# A helical minibinder against the chitobiose-specific EIIA component

A methionine, with its flexible, nonpolar side chain, lay among the helical residues that formed the binding site on the target, the PTS system N,N'-diacetylchitobiose-specific EIIA component. Substitutions were made in a 75-residue minibinder against this site, and each mutant was compared with the running best. All structures and effects on binding came from calculation, not from experiment.

Target sequence: MAGLAQELERIMEQETVVMDIICNAGEARSLCFEALALARKSEFDNAQASLKQAKECLNRAHLTQTQLIEADQGEGKVPMTLVMVHAQDHLMTTILAHELATEMVELHQKLAEK

Starting binder: SERAARRLLAMVQRALPARRRGAKVMGEPEKQPPYTDFRDMMRILRRLIRLAQDPEVRRIYEQALADVEEVAREV

Computed backbone of the complex, before any changes:
């Protein structure tokens, strides 16, 4: 009985890690698109602030991912579920979106400086 | 644990667009691109609710689910 309660708690903790990644990636993605909208209005300081906030979200998700990998120590104790794969996909695509949004904001700034 | 559930609720609420910036949503909901994965969030929360042993933990996850469901209907 005690072993089942411990296993349930481990499963719930893993779901929380997956949610951490999904939430931080989703917030970062929203902030990236907010930065682009701000850049279109020539509000470049606000656009850069949004990109910085997005980067902080991505850093948190990446730290959570790294901590999960290190806790597993290559032993395969952390099961790779479809939801975890989905969360990793969201993180990676959002990292790319952040890189592209950063370039696009800089382009808007250069155009406005002409 | 109840502390972990509270952290997750806060994280979910920070991740939900528009509602936290709701001063601009007085008569028209902010239209957001579908970049937030509400379906995965809801699936995880429903599983956490089913697995929760502590009623307070379950209530916290139910609040998070309600928040996500409300935003998902607006999008």
């Amino acid at each position: 009985m005690a072993g089942l309660a411990q296993e349930l708690e481990r499963i719930m903790e893993q779901e929380t890690v997956v949610m951490d990644i999904i939430c931080n990636a989703g917030e970062a993605r929203s902030l990236c698109f907010e930065a682009l909208a701000l850049a279109r209005k020539s509000e470049f300081d606000n656009a850069q602030a949004s990109l910085k906030q997005a980067k902080e979200c991505l850093n948190r998700a990446h730290l959570t991912q790294t901590q999960l990998i290190e806790a597993d120590q290559g032993e395969g104790k952390v099961p790779m579920t479809l939801v975890m794969v989905h969360a990793q996909d969201h993180l990676m695509t959002t990292i790319l979106a952040h890189e592209l949004a950063t370039e696009m904001v800089e382009l808007h700034q250069k155009l406005a400086e002409k | 644990s109840e502390r972990a559930a509270r952290r997750l609720l806060a994280m979910v609420q920070r991740a939900l667009p528009a509602r936290r910036r709701g001063a601009k949503v007085m008569g028209e909901p902010e239209k957001q691109p579908p970049y937030t994965d509400f379906r995965d969030m809801m699936r995880i929360l429903r599983r956490l609710i089913r697995l929760a042993q502590d009623p307070e933990v379950r209530r916290i996850y139910e609040q998070a689910l309600a928040d996500v469901e409300e935003v998902a209907r607006e999008v």

The methionine was the target's M19. In the starting model it was met by L8 and V12 from the binder's helix 1, and by M41, I44 and L45 from helix 2.

## The surface around the target's M19

With L8K, computed binding fell sharply. The binder's leucine had rested against the target's T16 and M19, whereas the mutant could not be placed reliably. A charged amine was probably a poor partner for this largely nonpolar surface.

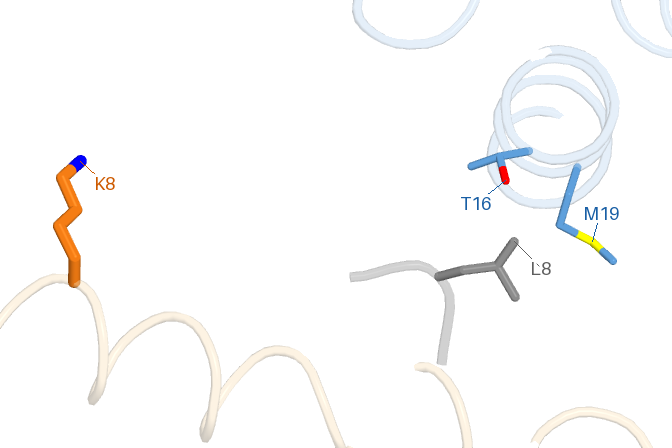
L8K is overlaid on the earlier pose beside the target's T16 and M19, with the old side chain gray, the new one orange and target residues blue. Throughout, dashed lines are the polar contacts of just the one model drawn; some don't hold up in repeat predictions, and the text doesn't count them.

I44Y was predicted to bind far worse. The isoleucine had fitted among the target's E15, V18, M19 and V83, and the tyrosine mutant had no dependable pose. A long, rigid ring may have been hard to accommodate there.

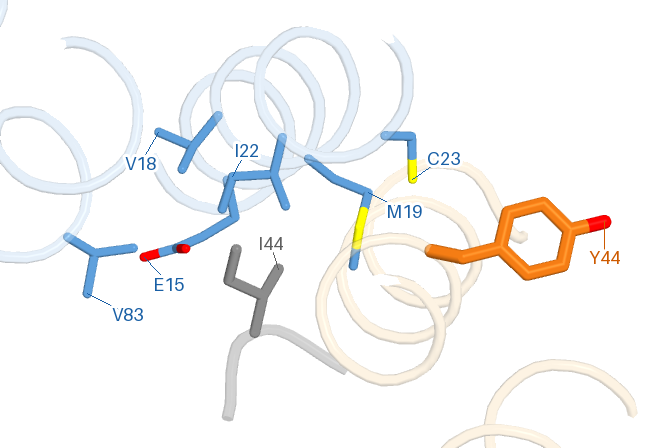
I44Y is overlaid on the earlier pose near the target's E15, V18, M19 and V83.

## The stretch from the target's C23 to F33

A15V left computed binding about level. Valine lay against the target's C23 as alanine had, and the binder's M41 also reached that cysteine. The extra bulk was apparently tolerated without benefit.

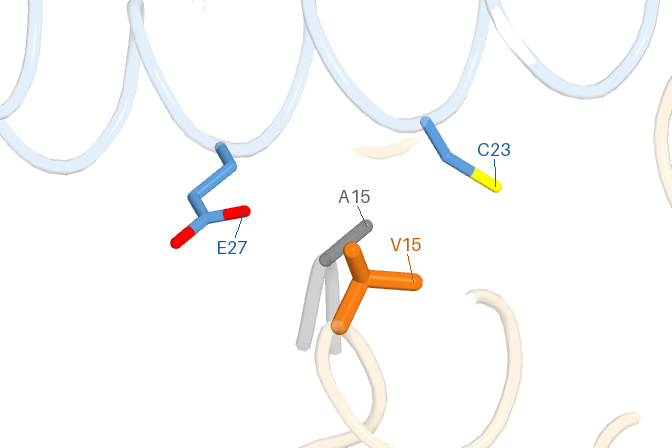
A15V is shown with the target's C23 and E27.

The calculation was indifferent to Q32N. Neither amide made lasting contact with the target, so shortening the side chain had little to alter.

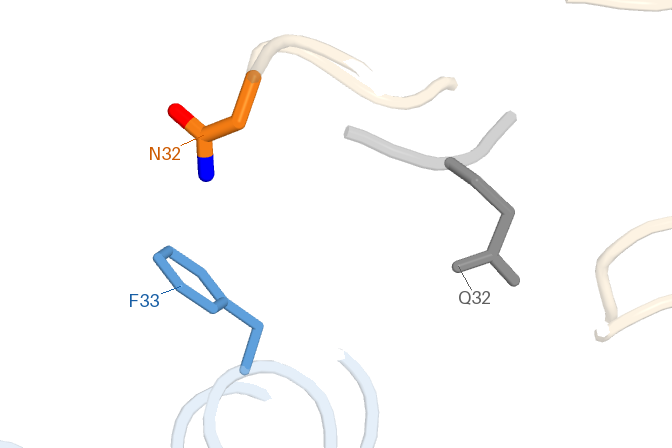
Q32N is shown near the target's F33, with the old binder overlaid on the new pose.

R19H outperformed the starting design in silico by a wide margin and became the running best. The arginine had lacked a stable partner, but histidine settled against the target's G26. Glycine leaves a helix surface open, which plausibly let the compact ring approach closely. The binder's M11 also gained the target's M19, while its A18 met the target's E27 and formed a backbone hydrogen bond to S30.

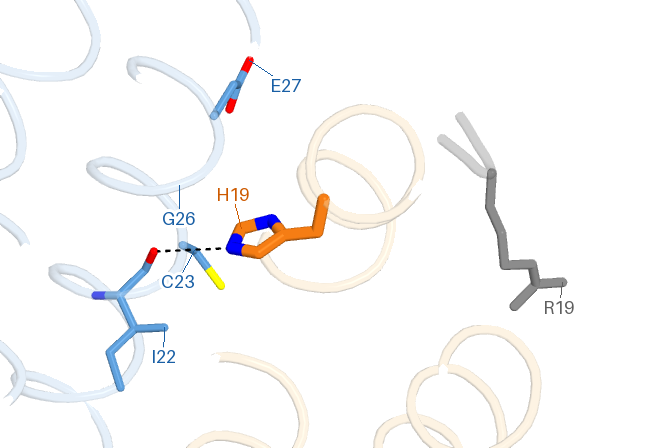
R19H is shown near the target's C23, G26 and E27, with the old binder overlaid on the new pose.

Computed binding went up with P34L, which was carried forward. Proline had made no persistent contact, and leucine only grazed the target's R29 and S30, so the benefit may have been indirect. The binder's H19 now hydrogen-bonded to the target's S30 and its V25 reached the target's F33 and A37, although its A18 lost the contacts it had just acquired.

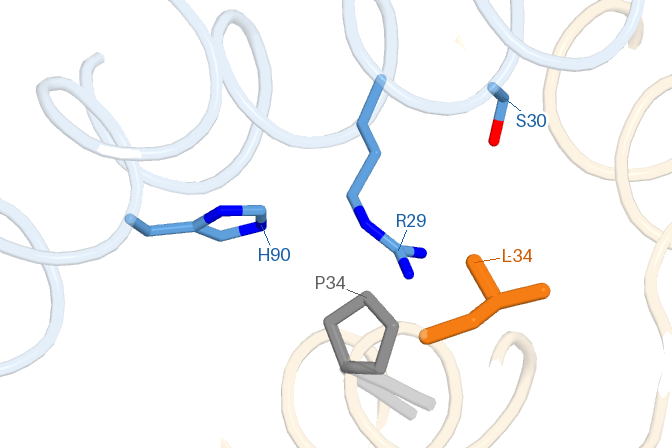
P34L is shown with the target's R29, S30 and H90.

## Helix 2 and the neighboring face of helix 1

L48F was neither favored nor disfavored by the calculation. Phenylalanine kept leucine's contacts with the target's M12 and E15 but not T16, and the binder's R43 gained a salt bridge to E15. The position appeared to have room for a larger hydrophobic group.

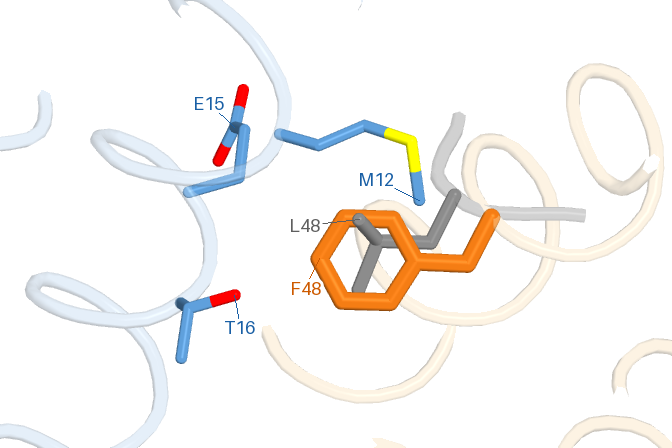
L48F is shown with the target's M12, E15 and T16.

A mutant combining L34I, D40N and L45H underperformed severely in silico. No reliable pose emerged. Previously, the binder's L34 had brushed the target's R29 and S30, its D40 had hydrogen-bonded to H86, and its L45 had covered M19. A polar ring against that methionine was a plausible cause, though no substitution was isolated.

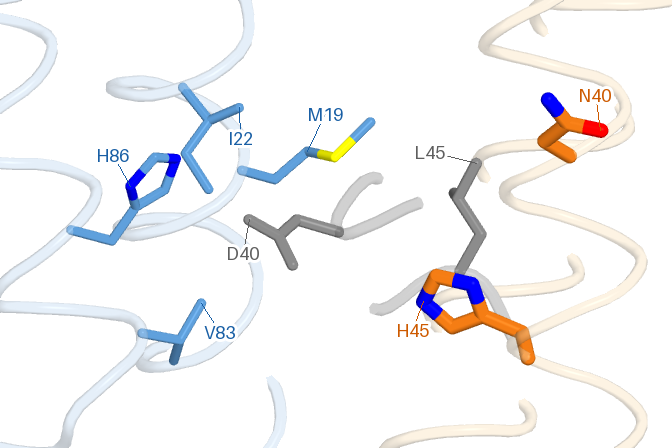
L45H and D40N are overlaid on the earlier pose near the target's M19, I22, V83 and H86.

Together, R14S, D37Q and L45D were predicted to bind much worse. This mutant also lacked a trustworthy pose. It removed the binder's R14 from beside the like charge of the target's R60, replaced the aspartate bonded to the target's H90, and exchanged the leucine on M19 for a carboxylate. Burying that charge would be costly, but the other changes could have contributed.

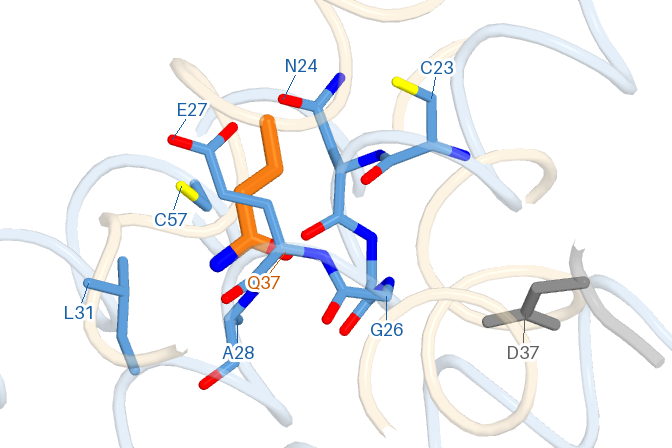
D37Q is overlaid on the earlier pose, with target residues including C23, G26, E27 and L31.

L34F was disfavored by the calculation. Phenylalanine pressed more fully on the target's R29 and S30 than leucine had, but the binder's H19 lost its bond to S30, and helix 1 exchanged several other contacts. The larger ring may have nudged that helix out of position.

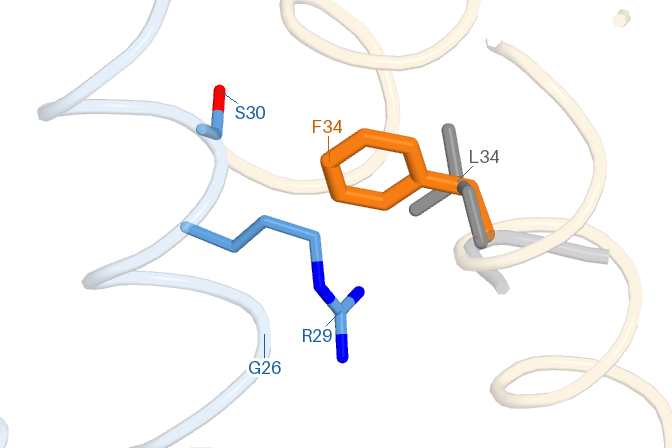
L34F is shown with the target's G26, R29 and S30.

Predicted binding hardly moved with R47H. Arginine's salt bridge to the target's E15 gave way to a hydrogen bond from histidine, and the packing remained. A hydrogen-bonding partner seemed to serve this glutamate about as well as a full charge.

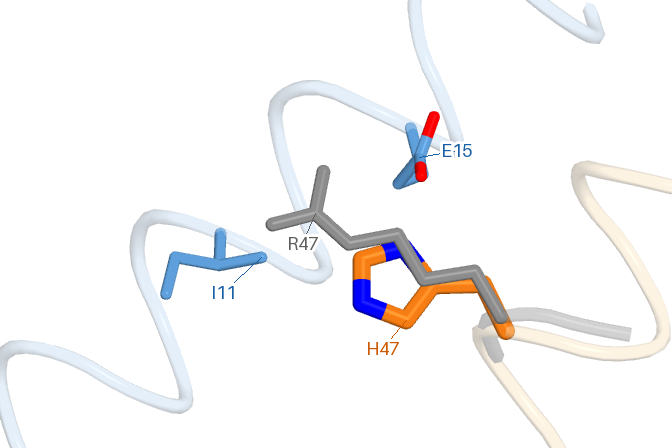
R47H is shown with the target's I11 and E15.

Computed binding went down steeply with V12M, R14Y and R47Y combined. The binder's M12 lay more firmly on the target's M19 than valine had, while its Y14, no longer charged, skimmed the target's E27 and R60. Its Y47 touched the target's E15 without a salt bridge, and its H19 lost the bond to S30. These polar losses may have mattered, but could not be separated.

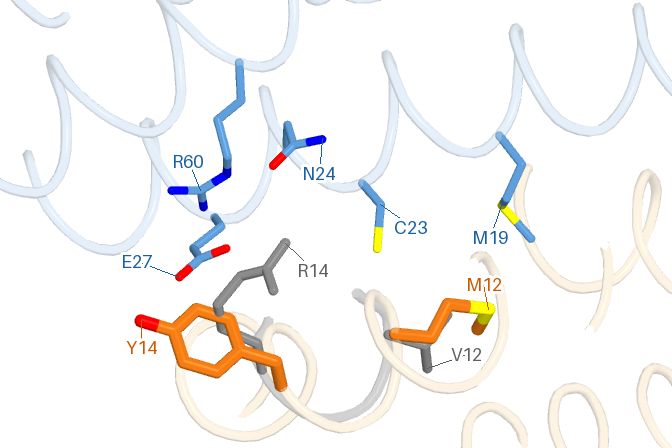
R14Y and V12M are shown with the target's M19, C23, E27 and R60.

The mutant carrying V25D, D40A and L48M performed comparably to the running best in silico. Binder position 25 kept the target's A37 but lost F33, and methionine at 48 retained the target's M12 and E15. Alanine at 40 gave up the hydrogen bond to the target's H86, which the binder's D37 took over, perhaps in compensation.

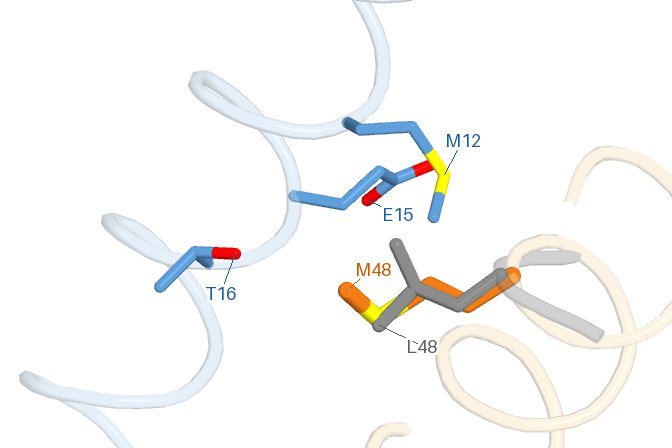
L48M is shown with the target's M12, E15 and T16.

L48K was strongly disfavored by the calculation. Leucine's contacts with the target's M12, E15 and T16 gave way to an uncertain pose. Since phenylalanine and methionine had been tolerated, the position probably needed a nonpolar side chain, despite the nearby glutamate.

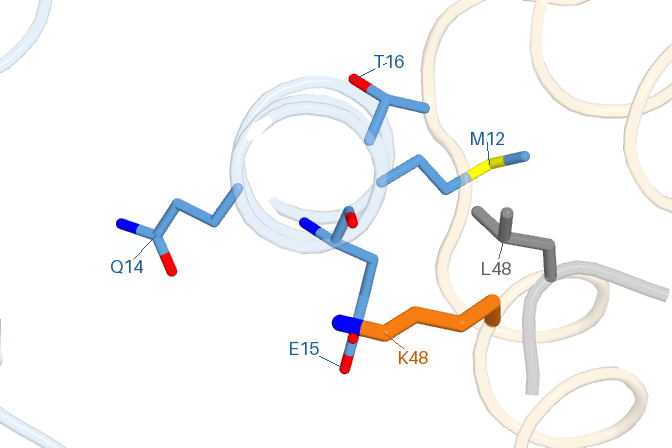
L48K is overlaid on the earlier pose near the target's M12, E15 and T16.

## The loop and the helices on either side

M26E was predicted to bind worse. The methionine in the binder's loop had lain across the target's S30 and F33, whereas glutamate held no lasting contact. The binder's V25 also left F33, and its H19 switched from S30 to the backbone of the target's C23. A carboxylate was presumably ill suited to covering an aromatic ring.

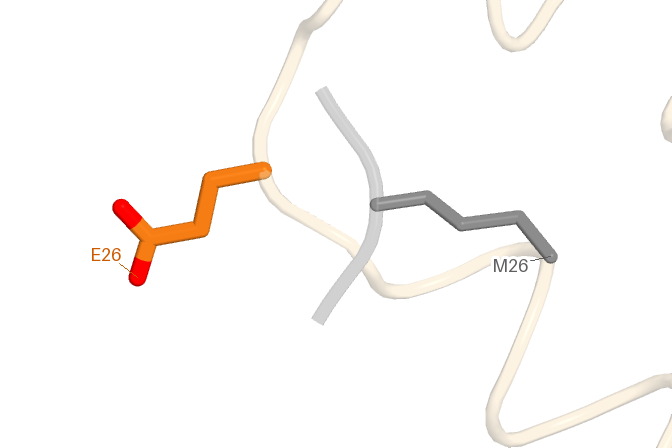
M26E is shown with the old binder overlaid on the new pose and no target residue close enough to draw.

H19F, V25S and D37T together made little difference to computed binding. Phenylalanine stayed on the target's G26 and added E27, without histidine's bond to S30. Serine kept only the target's F33, and threonine lost the hydrogen bond to H90, which passed to the binder's D40. Ring packing on the glycine may therefore have mattered more than the bond to S30.

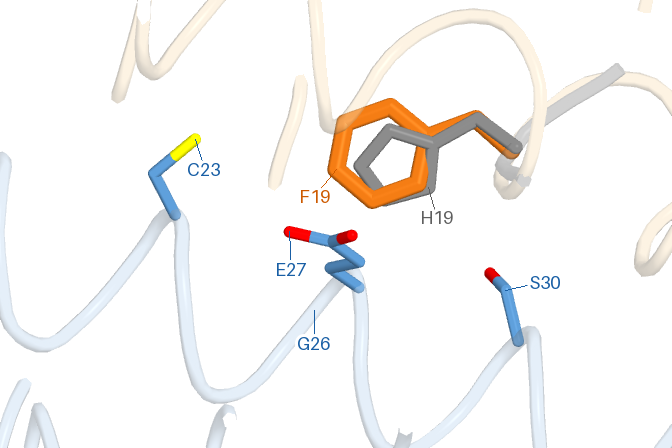
H19F is shown with the target's C23, G26, E27 and S30.

In silico, the combination of M11V, A15Y and I44Y fell far below the running best. Valine kept the target's C23 but lost M19 and D20. The binder's Y15 spread over the target's C23, G26 and E27, while its H19 left G26, and its Y44 lacked isoleucine's contact with the target's V18. I44Y had already been damaging alone and may have accounted for much of the decline.

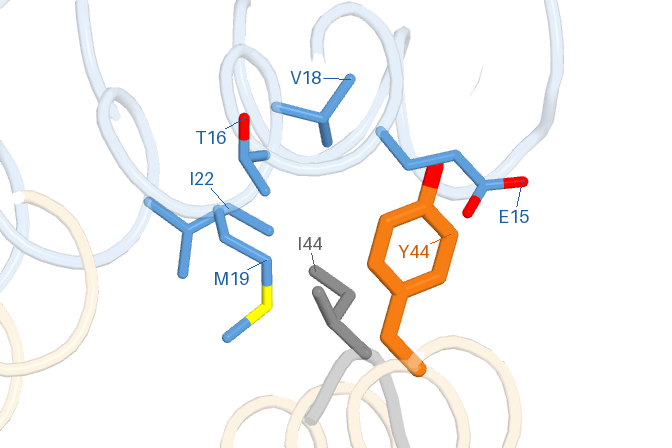
I44Y is shown with the target's E15, V18, M19 and I22.

A mutant with M11H, H19Y and R47H was predicted to bind about as well as the running best. At binder position 11, a hydrogen bond to the target's D20 replaced methionine's packing, and the binder's H47 again bonded to the target's E15. Tyrosine lost the bond to the target's S30 but stayed on G26, consistent with a preference for a ring there.

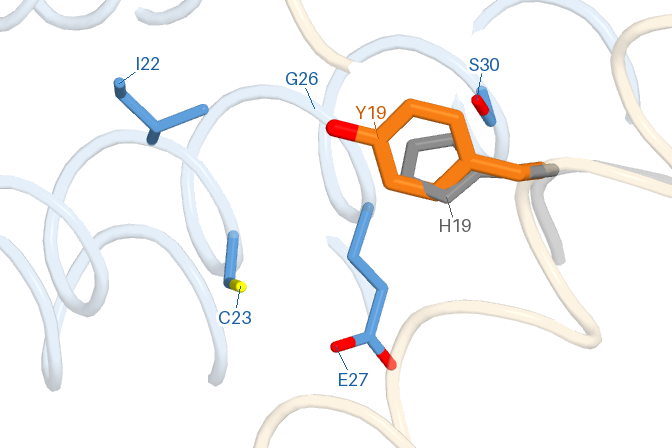
H19Y is shown with the target's C23, G26, E27 and S30.

V25Y, P33G and D40N jointly outperformed the running best in silico and were retained. Tyrosine left the target's F33, kept A37, added E34 and hydrogen-bonded to K41. Glycine made only glancing contact with the target's R29, where proline had packed, and asparagine traded the bond to H86 for contact with I22. The tyrosine's reach offered a plausible explanation, but its effect was not isolated.

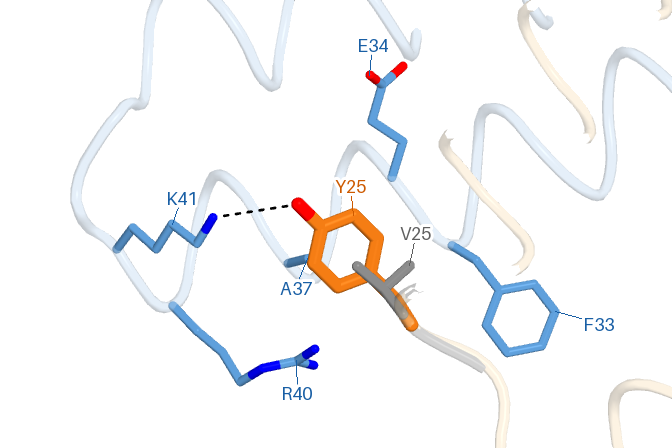
V25Y is shown with the target's F33, E34, A37 and K41.

## The interface as a whole

That mutant was the best design overall. It carried R19H, V25Y, P33G, P34L and D40N, had a confidently modelled interface, and was predicted to bind far better than the start.

Final binder: SERAARRLLAMVQRALPAHRRGAKYMGEPEKQGLYTDFRNMMRILRRLIRLAQDPEVRRIYEQALADVEEVAREV

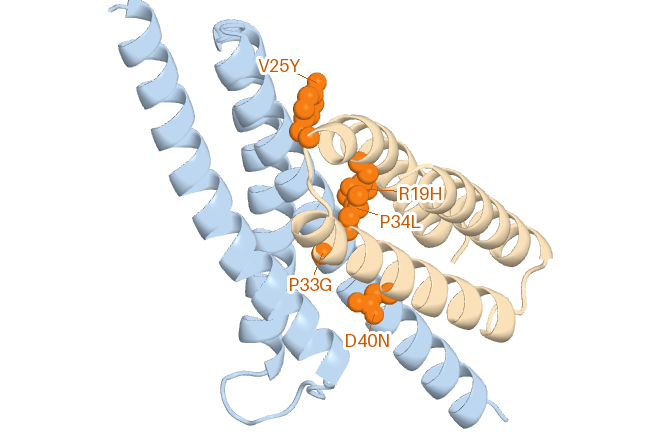
The final complex is shown with the target pale blue, the binder pale orange and the side chains that differ from the start as orange spheres.

The predictions favored nonpolar cover for the target's M12, V18 and M19, supplied by the binder's L8, M11, M41, I44, L45, L48 and L51. Lysine at 8 or 48 and tyrosine at 44 were the clearest substitutions to avoid. Polar residues at 45 were also suspect, although they were tested only in combinations.

Farther along the site, the calculation favored a ring at binder position 19 against the target's G26, with histidine the best supported. It preferred leucine at 34 to proline or phenylalanine, and methionine at 26 to glutamate beside the target's F33. Tyrosine at 25, reaching the target's K41, was favored together with G33 and N40. The polar contacts appeared more adaptable: the target's E15 accepted arginine or histidine at binder position 47, and binder position 37 or 40 could hydrogen-bond to the target's H86 or H90.